The surface covered by this binder lay on a carbohydrate binding module family 25 domain-containing protein from Bacillota, and consisted of nonpolar side chains on β-strands, bordered by largely polar loops. The binder was an 81-residue miniprotein. Every structure and every verdict on binding came from computation rather than measurement.

Target sequence: MIFKANSNEYLANSVIISPTNPRPGEDVKICYNGLLPQSGASCVHAHIGYGFEWQNTQDVHMTRTPSGFETTVTANNHDTLCVSFKDSANNWDNNNGLNYNFNIHQ

Starting binder sequence: GLPLEPIETEKFTEDGYIYIISLNNDGTITIEIYEEDSKEPETTFLFEPKEYEAALKFFSNIGSERLREALKRLVEISKQQ

Predicted starting complex, target first:
């Protein structure tokens, strides 16, 4: 699995996905070393949803690895994968309310 | 495109992981991380020259200090080319 930084919109926030243009049904690896671990968080969950304004969300525990916090999710049949992050103290990194949003390639 | 060829490579083992950091002939930097007994990299990163600062930030406070130092050296080598 290869993280190609030049296609990752949120590299400046230390949020990376692979692949960057996932198709429905593909596994997407999310790698995160942004605000929460930079602030000392040792436990991070990814808050993941799909599409606009729907409340079909899930929280996924992220595995601590040498390259940061990682998890894998399967892209569904929506046009957008929406991500935010939460630590064990209920602090959020939601990109100042915009979240981290990635296109799913139809 | 022409094949991507490493021109500088740093390799080391630390805490059960093998790190291979390469500066390639087009200025990209590849970081490969293997678990000690794995034939395939667990994670690979590819950074283009315009992304060097973001790469240094990404690894600034996590992971191996040797990885951070190798990355810094390869970025400096690339800038002198």
């Amino acid at each position: 699995m290869i993280f190609k930084a030049n296609s990752n919109e949120y590299l400046a926030n230390s949020v990376i996905i692979s692949p960057t243009n996932p198709r429905p049904g593909e596994d997407v690896k999310i790698c995160y070393n942004g605000l929460l671990p930079q602030s000392g968080a040792s436990c991070v969950h990814a808050h993941i949803g799909y599409g606009f304004e729907w409340q079909n969300t899930q929280d996924v525990h992220m595995t601590r690895t040498p390259s940061g916090f990682e998890t894998t999710v399967t892209a569904n049949n929506h046009d957008t994968l929406c991500v935010s992050f939460k630590d064990s103290a209920n602090n959020w990194d939601n990109n100042n309310g915009l979240n981290y949003n990635f296109n799913i390639h139809q | 495109g022409l094949p991507l060829e490493p021109i500088e490579t740093e390799k080391f083992t630390e805490d059960g992981y093998i790190y291979i950091i390469s500066l390639n002939n087009d200025g990209t930097i590849t970081i490969e991380i293997y678990e000690e007994d794995s034939k395939e990299p667990e994670t690979t990163f590819l950074f283009e020259p315009k992304e060097y600062e973001a790469a240094l930030k990404f690894f600034s406070n996590i992971g191996s200090e040797r990885l951070r130092e190798a990355l810094k050296r390869l970025v400096e080598i690339s800038k002198q080319q």

In the starting complex, binder F45 on strand 4 and F58 on helix 1 both rested on target I16 and C31, while binder F47, E51 and A54 gathered around target L11. Binder T43, K57 and N61 formed hydrogen bonds with target E70, the A12 backbone and Q38, respectively. Each mutant was built from and compared with the best design up to that point, termed the reference, which was initially the starting binder. All replacements were in the binder, and target residues are identified as such.

In mutant 1, Y to F at position 17 and L to N at position 46 made for a binder predicted to be about as good as the reference. On strand 2, F17 kept the contact with target P66, suggesting that the tyrosine hydroxyl was dispensable. On strand 4, N46 traded the leucine's packing against target K4 for a backbone hydrogen bond to target N8. Neither replacement was retained.

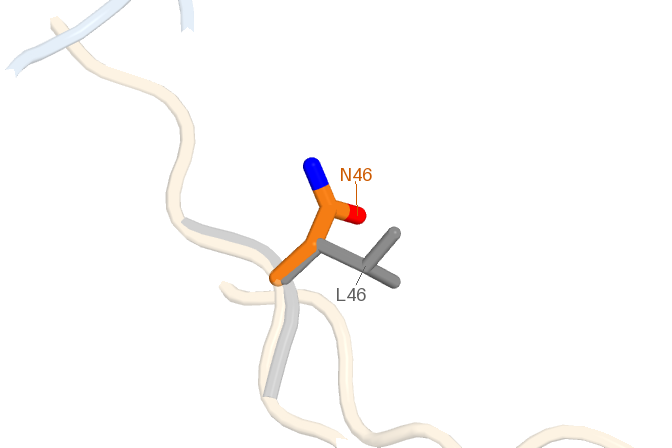
L to N at position 46, with the old binder laid onto the new pose, the old side chain gray and the new one orange; target residues, blue in the close-ups, are too distant to appear here. Dashes in these pictures mark polar contacts in a single prediction; only those that persist from model to model count as bonds in the text.

With F to L at position 45 and K to M at position 57, mutant 2 was predicted to bind far less strongly. F45 had lain against target I16, C31 and S67, and K57 had hydrogen-bonded to the backbone of target A12. The mutant could not be placed reliably on the target. Leucine offers less surface than phenylalanine and methionine lacks lysine's donor group, so either loss may have mattered.

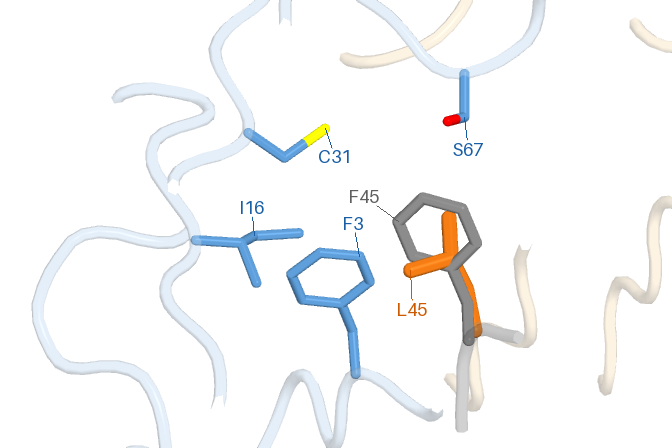
F to L at position 45, with target F3, I16, C31 and S67.

Carrying T to K at position 43 and F to N at position 59, mutant 3 formed a far weaker predicted interaction than the reference. No dependable complex emerged. A long lysine may have been unable to reproduce the hydrogen bond from T43 to target E70. F59, on helix 1, had only grazed target S67, so any cost there may have involved the binder's own fold.

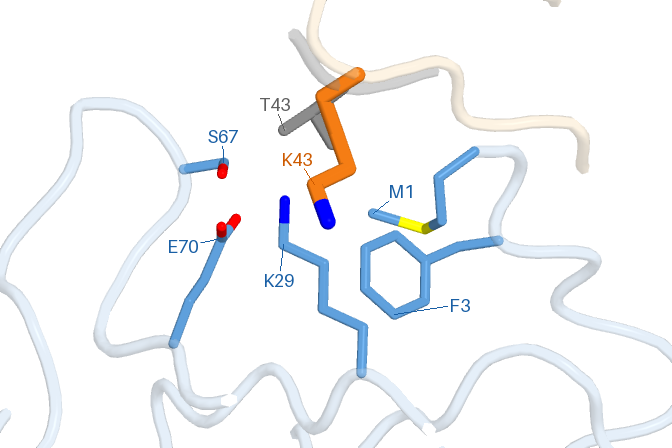
T to K at position 43, overlaid on the reference pose, near target F3, K29, S67 and E70.

In mutant 4, T to K at position 43 and F to V at position 58 made for a far worse binder in the prediction. Its position on the target was uncertain. F58 had spanned target S14, I16, C31 and N33, a patch that valine is probably too small to cover, although the accompanying lysine could also have been responsible.

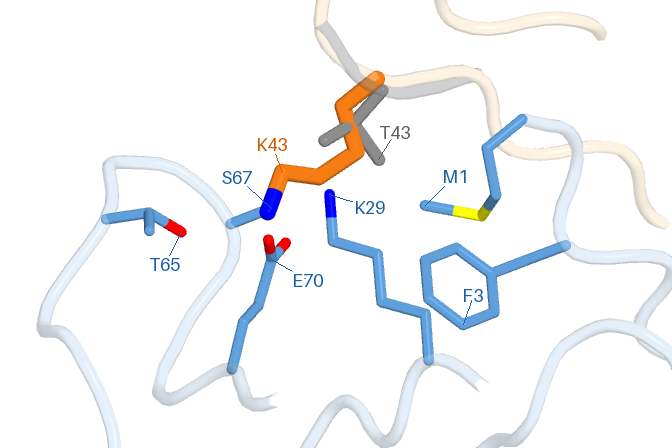
T to K at position 43 on the reference pose, with target K29, T65, S67 and E70.

Given K to R at position 57 and I to E at position 62, mutant 5 was expected to bind much less strongly. No clear binding mode was found. I62, in a loop, had leaned on target N33 and S67, where glutamate might have partly buried an unpaired charge. The bulkier arginine may also have altered the bond to the backbone of target A12.

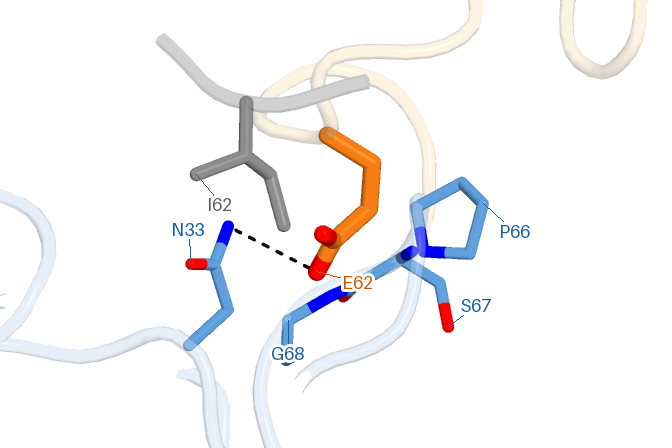
I to E at position 62, with target N33, P66, S67 and G68.

Bearing Y to I at position 17 and E to D at position 48, mutant 6 had a weaker computed interaction than the reference. I17 still met target P66. The loop residue E48 had lacked a steady partner, whereas D48 touched and hydrogen-bonded to target N6. Elsewhere, binder N61 lost its hydrogen bond to target Q38. That loss, or removal of the aromatic ring, may have outweighed the new contact.

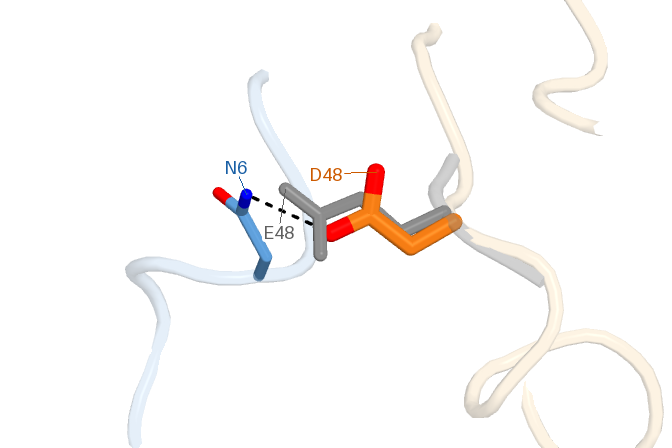
E to D at position 48, beside target N6.

In mutant 7, F to R at position 47 and E to D at position 48 gave a binder predicted to be far worse. The complex could not be modelled with confidence. F47, on strand 4, had sat against target L11, a nonpolar partner likely to suit a phenyl ring better than a charged guanidinium group. The effect of D48 could not be separated.

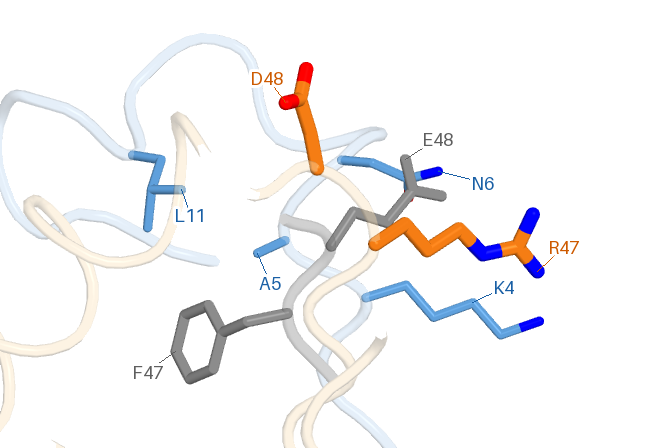
F to R at position 47 and E to D at position 48 on the reference pose, with target K4, A5, N6 and L11.

With E to I at position 48 and F to I at position 58, mutant 8 was computed to bind far less strongly. It had no well-defined placement. Isoleucine kept position 58 nonpolar but lacked the broad ring that had covered target I16 and C31, so shape may have mattered as well as hydrophobicity. The loop also lost a charge at position 48.

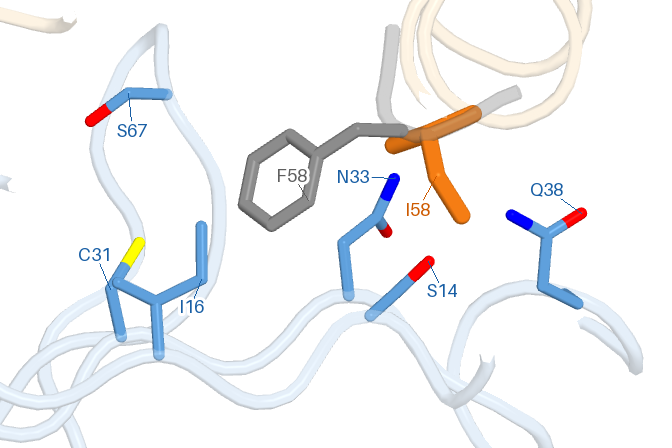
F to I at position 58 on the reference pose, with target S14, I16, C31 and N33.

Carrying L to R at position 46 and F to Y at position 47, mutant 9 showed a much weaker modelled interaction than the reference. Its contacts could not be assigned reliably. Arginine may have been repelled by target K4, against which L46 had rested, and tyrosine would have added a polar hydroxyl to the ring facing target L11.

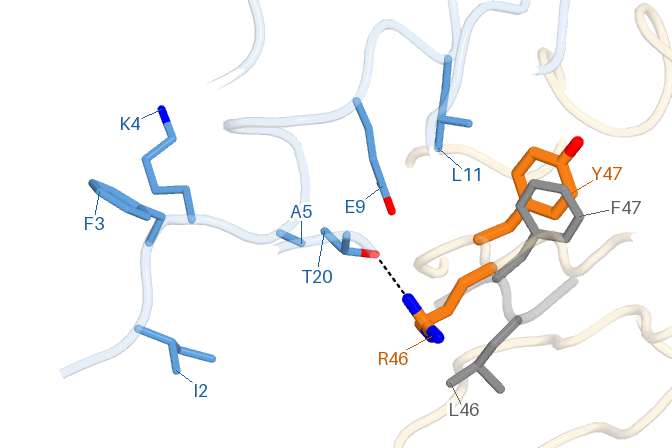
L to R at position 46 and F to Y at position 47, with target I2, K4, A5 and L11.

In mutant 10, E to L at position 42 and L to E at position 46 made for a better predicted binder. Whereas L46 had met only target K4, E46 lay against target I2 and K4 and formed backbone-to-backbone hydrogen bonds with target F3 and A5, as in paired β-strands. Attraction to the lysine may have encouraged this pairing. Position 42 remained marginal, brushing target M1 instead of K29. Binder F45 lost its contact with target I16, and binder N61 its hydrogen bond to target Q38. Both replacements entered the new reference, with their separate contributions unknown.

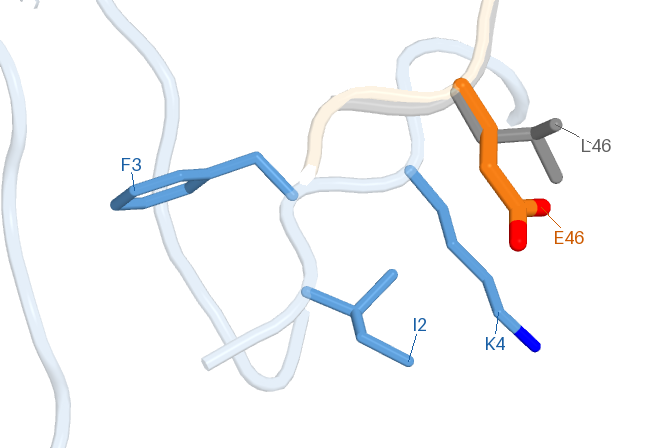
L to E at position 46, with target I2, F3 and K4.

Given T to S at position 44 and N to D at position 61, mutant 11 was predicted to bind far less strongly than the new reference. No trustworthy arrangement was obtained. T44, on strand 4, had touched target I2 and paired with the backbone of target M1 and F3. Serine favors strands less than threonine does, while aspartate put a charge in the loop that had rested on target Q38. Either could have contributed.

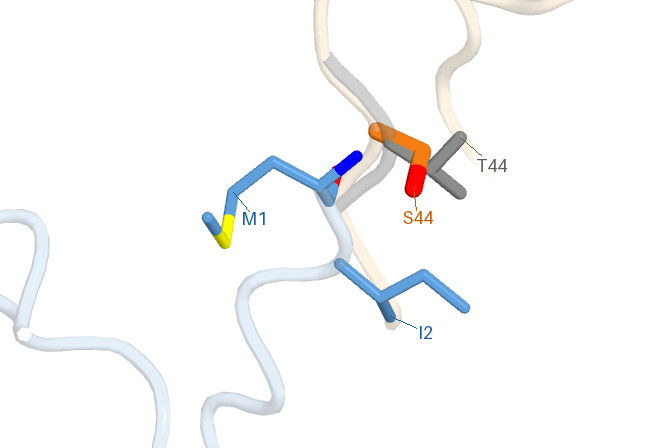
T to S at position 44 on the reference pose, with target M1 and I2.

Bearing K to T at position 50 and F to S at position 58, mutant 12 formed a far weaker computed interaction than the reference. Its binding mode was unresolved. K50, on helix 1, had made only glancing contact with target N6. Removing the ring from target S14, I16, C31 and N33 therefore seemed the likelier cause, although it was not tested alone.

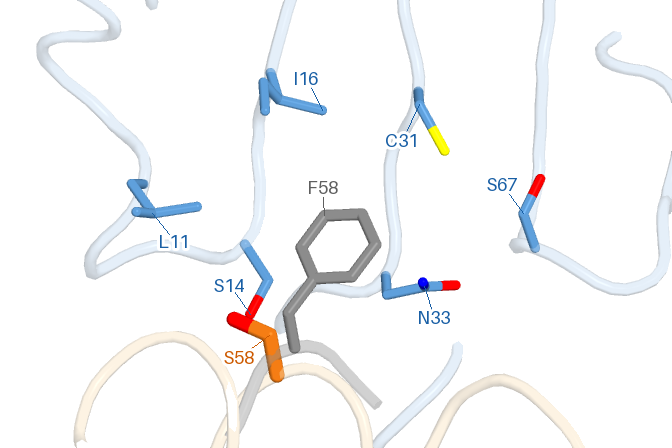
F to S at position 58 on the reference pose, with target S14, I16, C31 and N33.

In mutant 13, F to I at position 47 and E to Q at position 48 yielded a much worse binder by prediction. The model gave no reliable placement. In the reference, F47 had contacted target A5 and L11, and E48 had lain against target N6. A branched isoleucine may have filled the ring's space poorly, and the lost charge may also have counted.

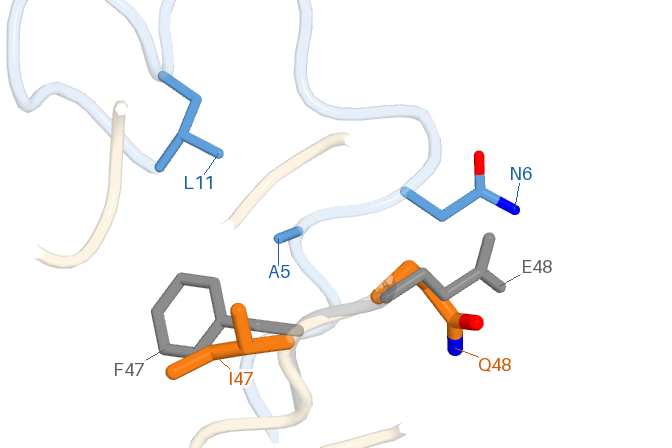
F to I at position 47 and E to Q at position 48 on the reference pose, with target A5, N6 and L11.

With T to D at position 43 and T to S at position 44, mutant 14 was predicted to bind far more strongly. D43 preserved the contact with target F3 and added a salt bridge to target K29 and a hydrogen bond to target S67, which apparently outweighed the nearby like charge of target E70. S44 still touched target I2 and paired with the backbone of target F3, but no longer with target M1. Binder L42 also came to rest on target P66, and binder K50 gained a hydrogen bond to target N6. The salt bridge offered a plausible explanation, but neither replacement was isolated. This mutant became the reference.

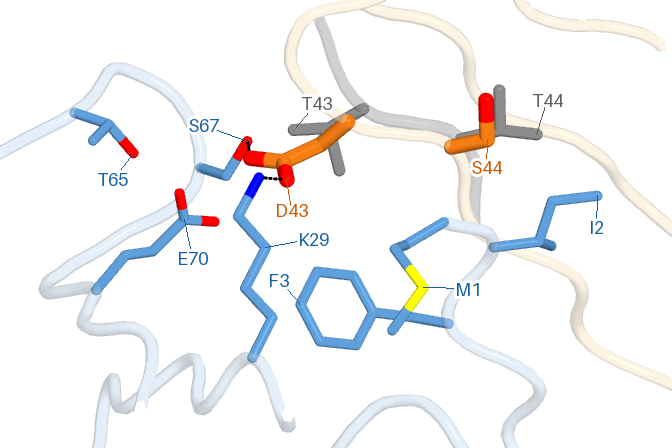
T to D at position 43 and T to S at position 44, with target I2, F3, K29, S67 and E70.

Carrying E to Y at position 46 and A to M at position 54, mutant 15 had a far weaker predicted interaction than this reference. It could not be positioned with any certainty. Tyrosine removed the negative charge beside target K4. On helix 1, the small A54 had already reached target L11, so methionine may have crowded the interface.

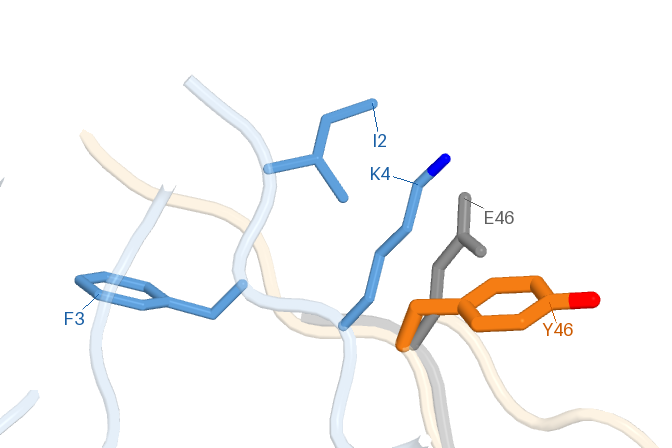
E to Y at position 46, with target I2, F3 and K4.

In mutant 16, F to M at position 58 and N to D at position 61 made for a worse modelled binder. M58 kept the contacts with target S14, I16 and N33, including the backbone hydrogen bond to N33, but lost target C31, which binder F45 now touched. D61 stayed against target Q38, while binder F47 parted from target L11. Flexible methionine appeared to be a partial substitute for the ring, though the aspartate may have shared in the decline.

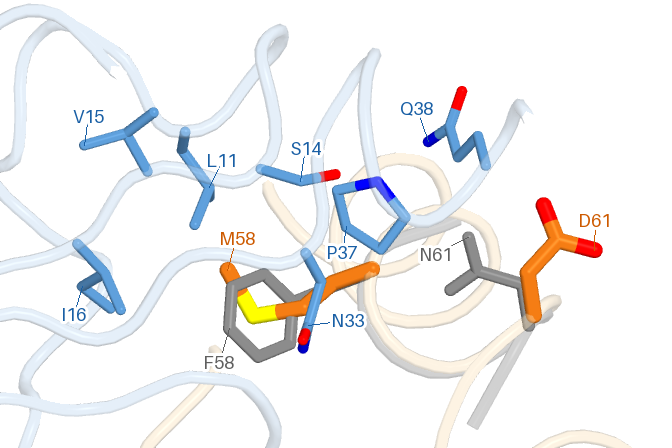
F to M at position 58 and N to D at position 61, with target S14, I16, N33 and Q38.

Given E to Q at position 51 and N to D at position 61, mutant 17 was expected to bind far less strongly. On helix 1, Q51 remained against target A5 and L11 but lost the glutamate's contact with target N6 and the hydrogen bond to its backbone. Binder K50 also lost its bond to target N6, whereas D61 still met target Q38. A carboxylate generally accepts a backbone hydrogen bond more strongly than an amide does, which may explain part of the result.

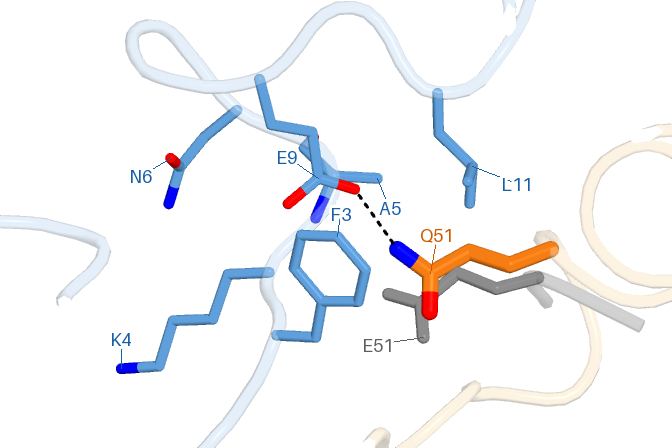
E to Q at position 51, with target K4, A5, N6 and L11.

Bearing E to S at position 46 and E to W at position 51, mutant 18 formed a weaker computed interaction than the reference. S46 maintained the backbone pairing with target F3 and A5 but no longer reached target I2 and K4. W51 covered target A5, N6 and L11 without the hydrogen bond to the N6 backbone. The pairing thus did not require glutamate, and the decline probably reflected the lost side-chain interactions.

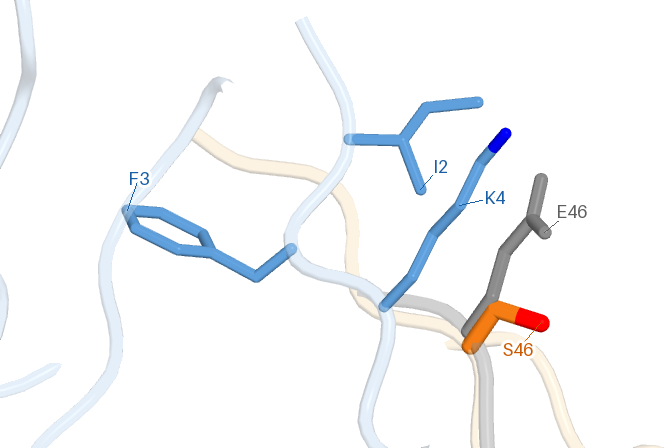
E to S at position 46, with target I2, F3 and K4.

In mutant 19, D to G at position 43 and E to R at position 48 made for a binder predicted to be far worse. No convincing complex was produced. Glycine removed the carboxylate that had engaged target K29 and S67, and may have loosened strand 4. Arginine reversed the charge beside target N6, which could have added to the cost.

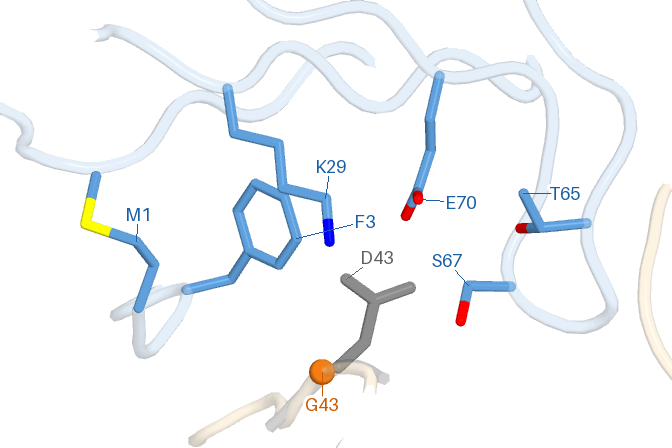
D to G at position 43 on the reference pose, with target F3, K29, S67 and E70.

The best design overall was mutant 14, which had a confidently modelled interface and was predicted to bind far better than the starting binder. It carried E to L at position 42, T to D at position 43, T to S at position 44 and L to E at position 46, all on strand 4.

Final binder sequence: GLPLEPIETEKFTEDGYIYIISLNNDGTITIEIYEEDSKEPLDSFEFEPKEYEAALKFFSNIGSERLREALKRLVEISKQQ

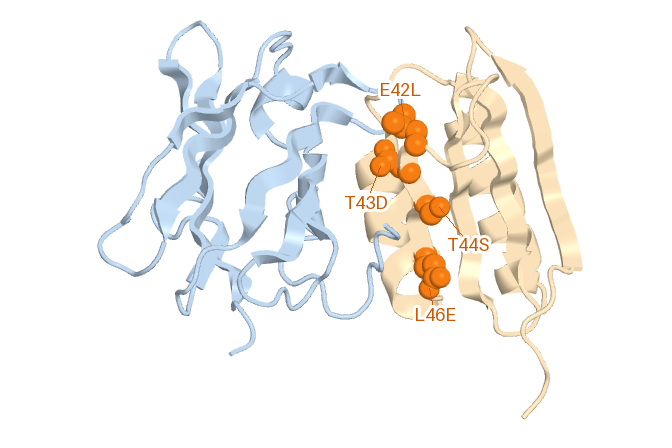
The whole final complex, with the target pale blue, the binder pale orange and the side chains that differ from the start shown as orange spheres.

Because replacements always came in pairs, preferences at single positions remained inferences. The predictions favored a binder whose strand 4 paired, through the backbone at positions 44 and 46, with target F3 and A5. Along that strand they favored a short acidic side chain at position 43, facing target K29 and S67, and a longer one at position 46, lying against target I2 and K4. Nonpolar contact was best supplied by phenylalanines: binder F45 against target F3 and S67, binder F47 against target A5 and L11, and binder F58 across target S14, I16, C31 and N33. On helix 1, the preferred design also had a carboxylate at position 51 for the backbone of target N6, a small residue at position 54 beside target L11, and lysines at positions 50 and 57 to bond with target N6 and the A12 backbone.

The predictions disfavored every mutant that replaced one of those three phenylalanines, placed a positive charge at position 43 or 46, changed binder E48 or E51, or introduced an acid at position 61 or 62. Negative charge therefore appeared useful where the target offered a lysine or a backbone donor to receive it, and where the aromatic contacts were left intact.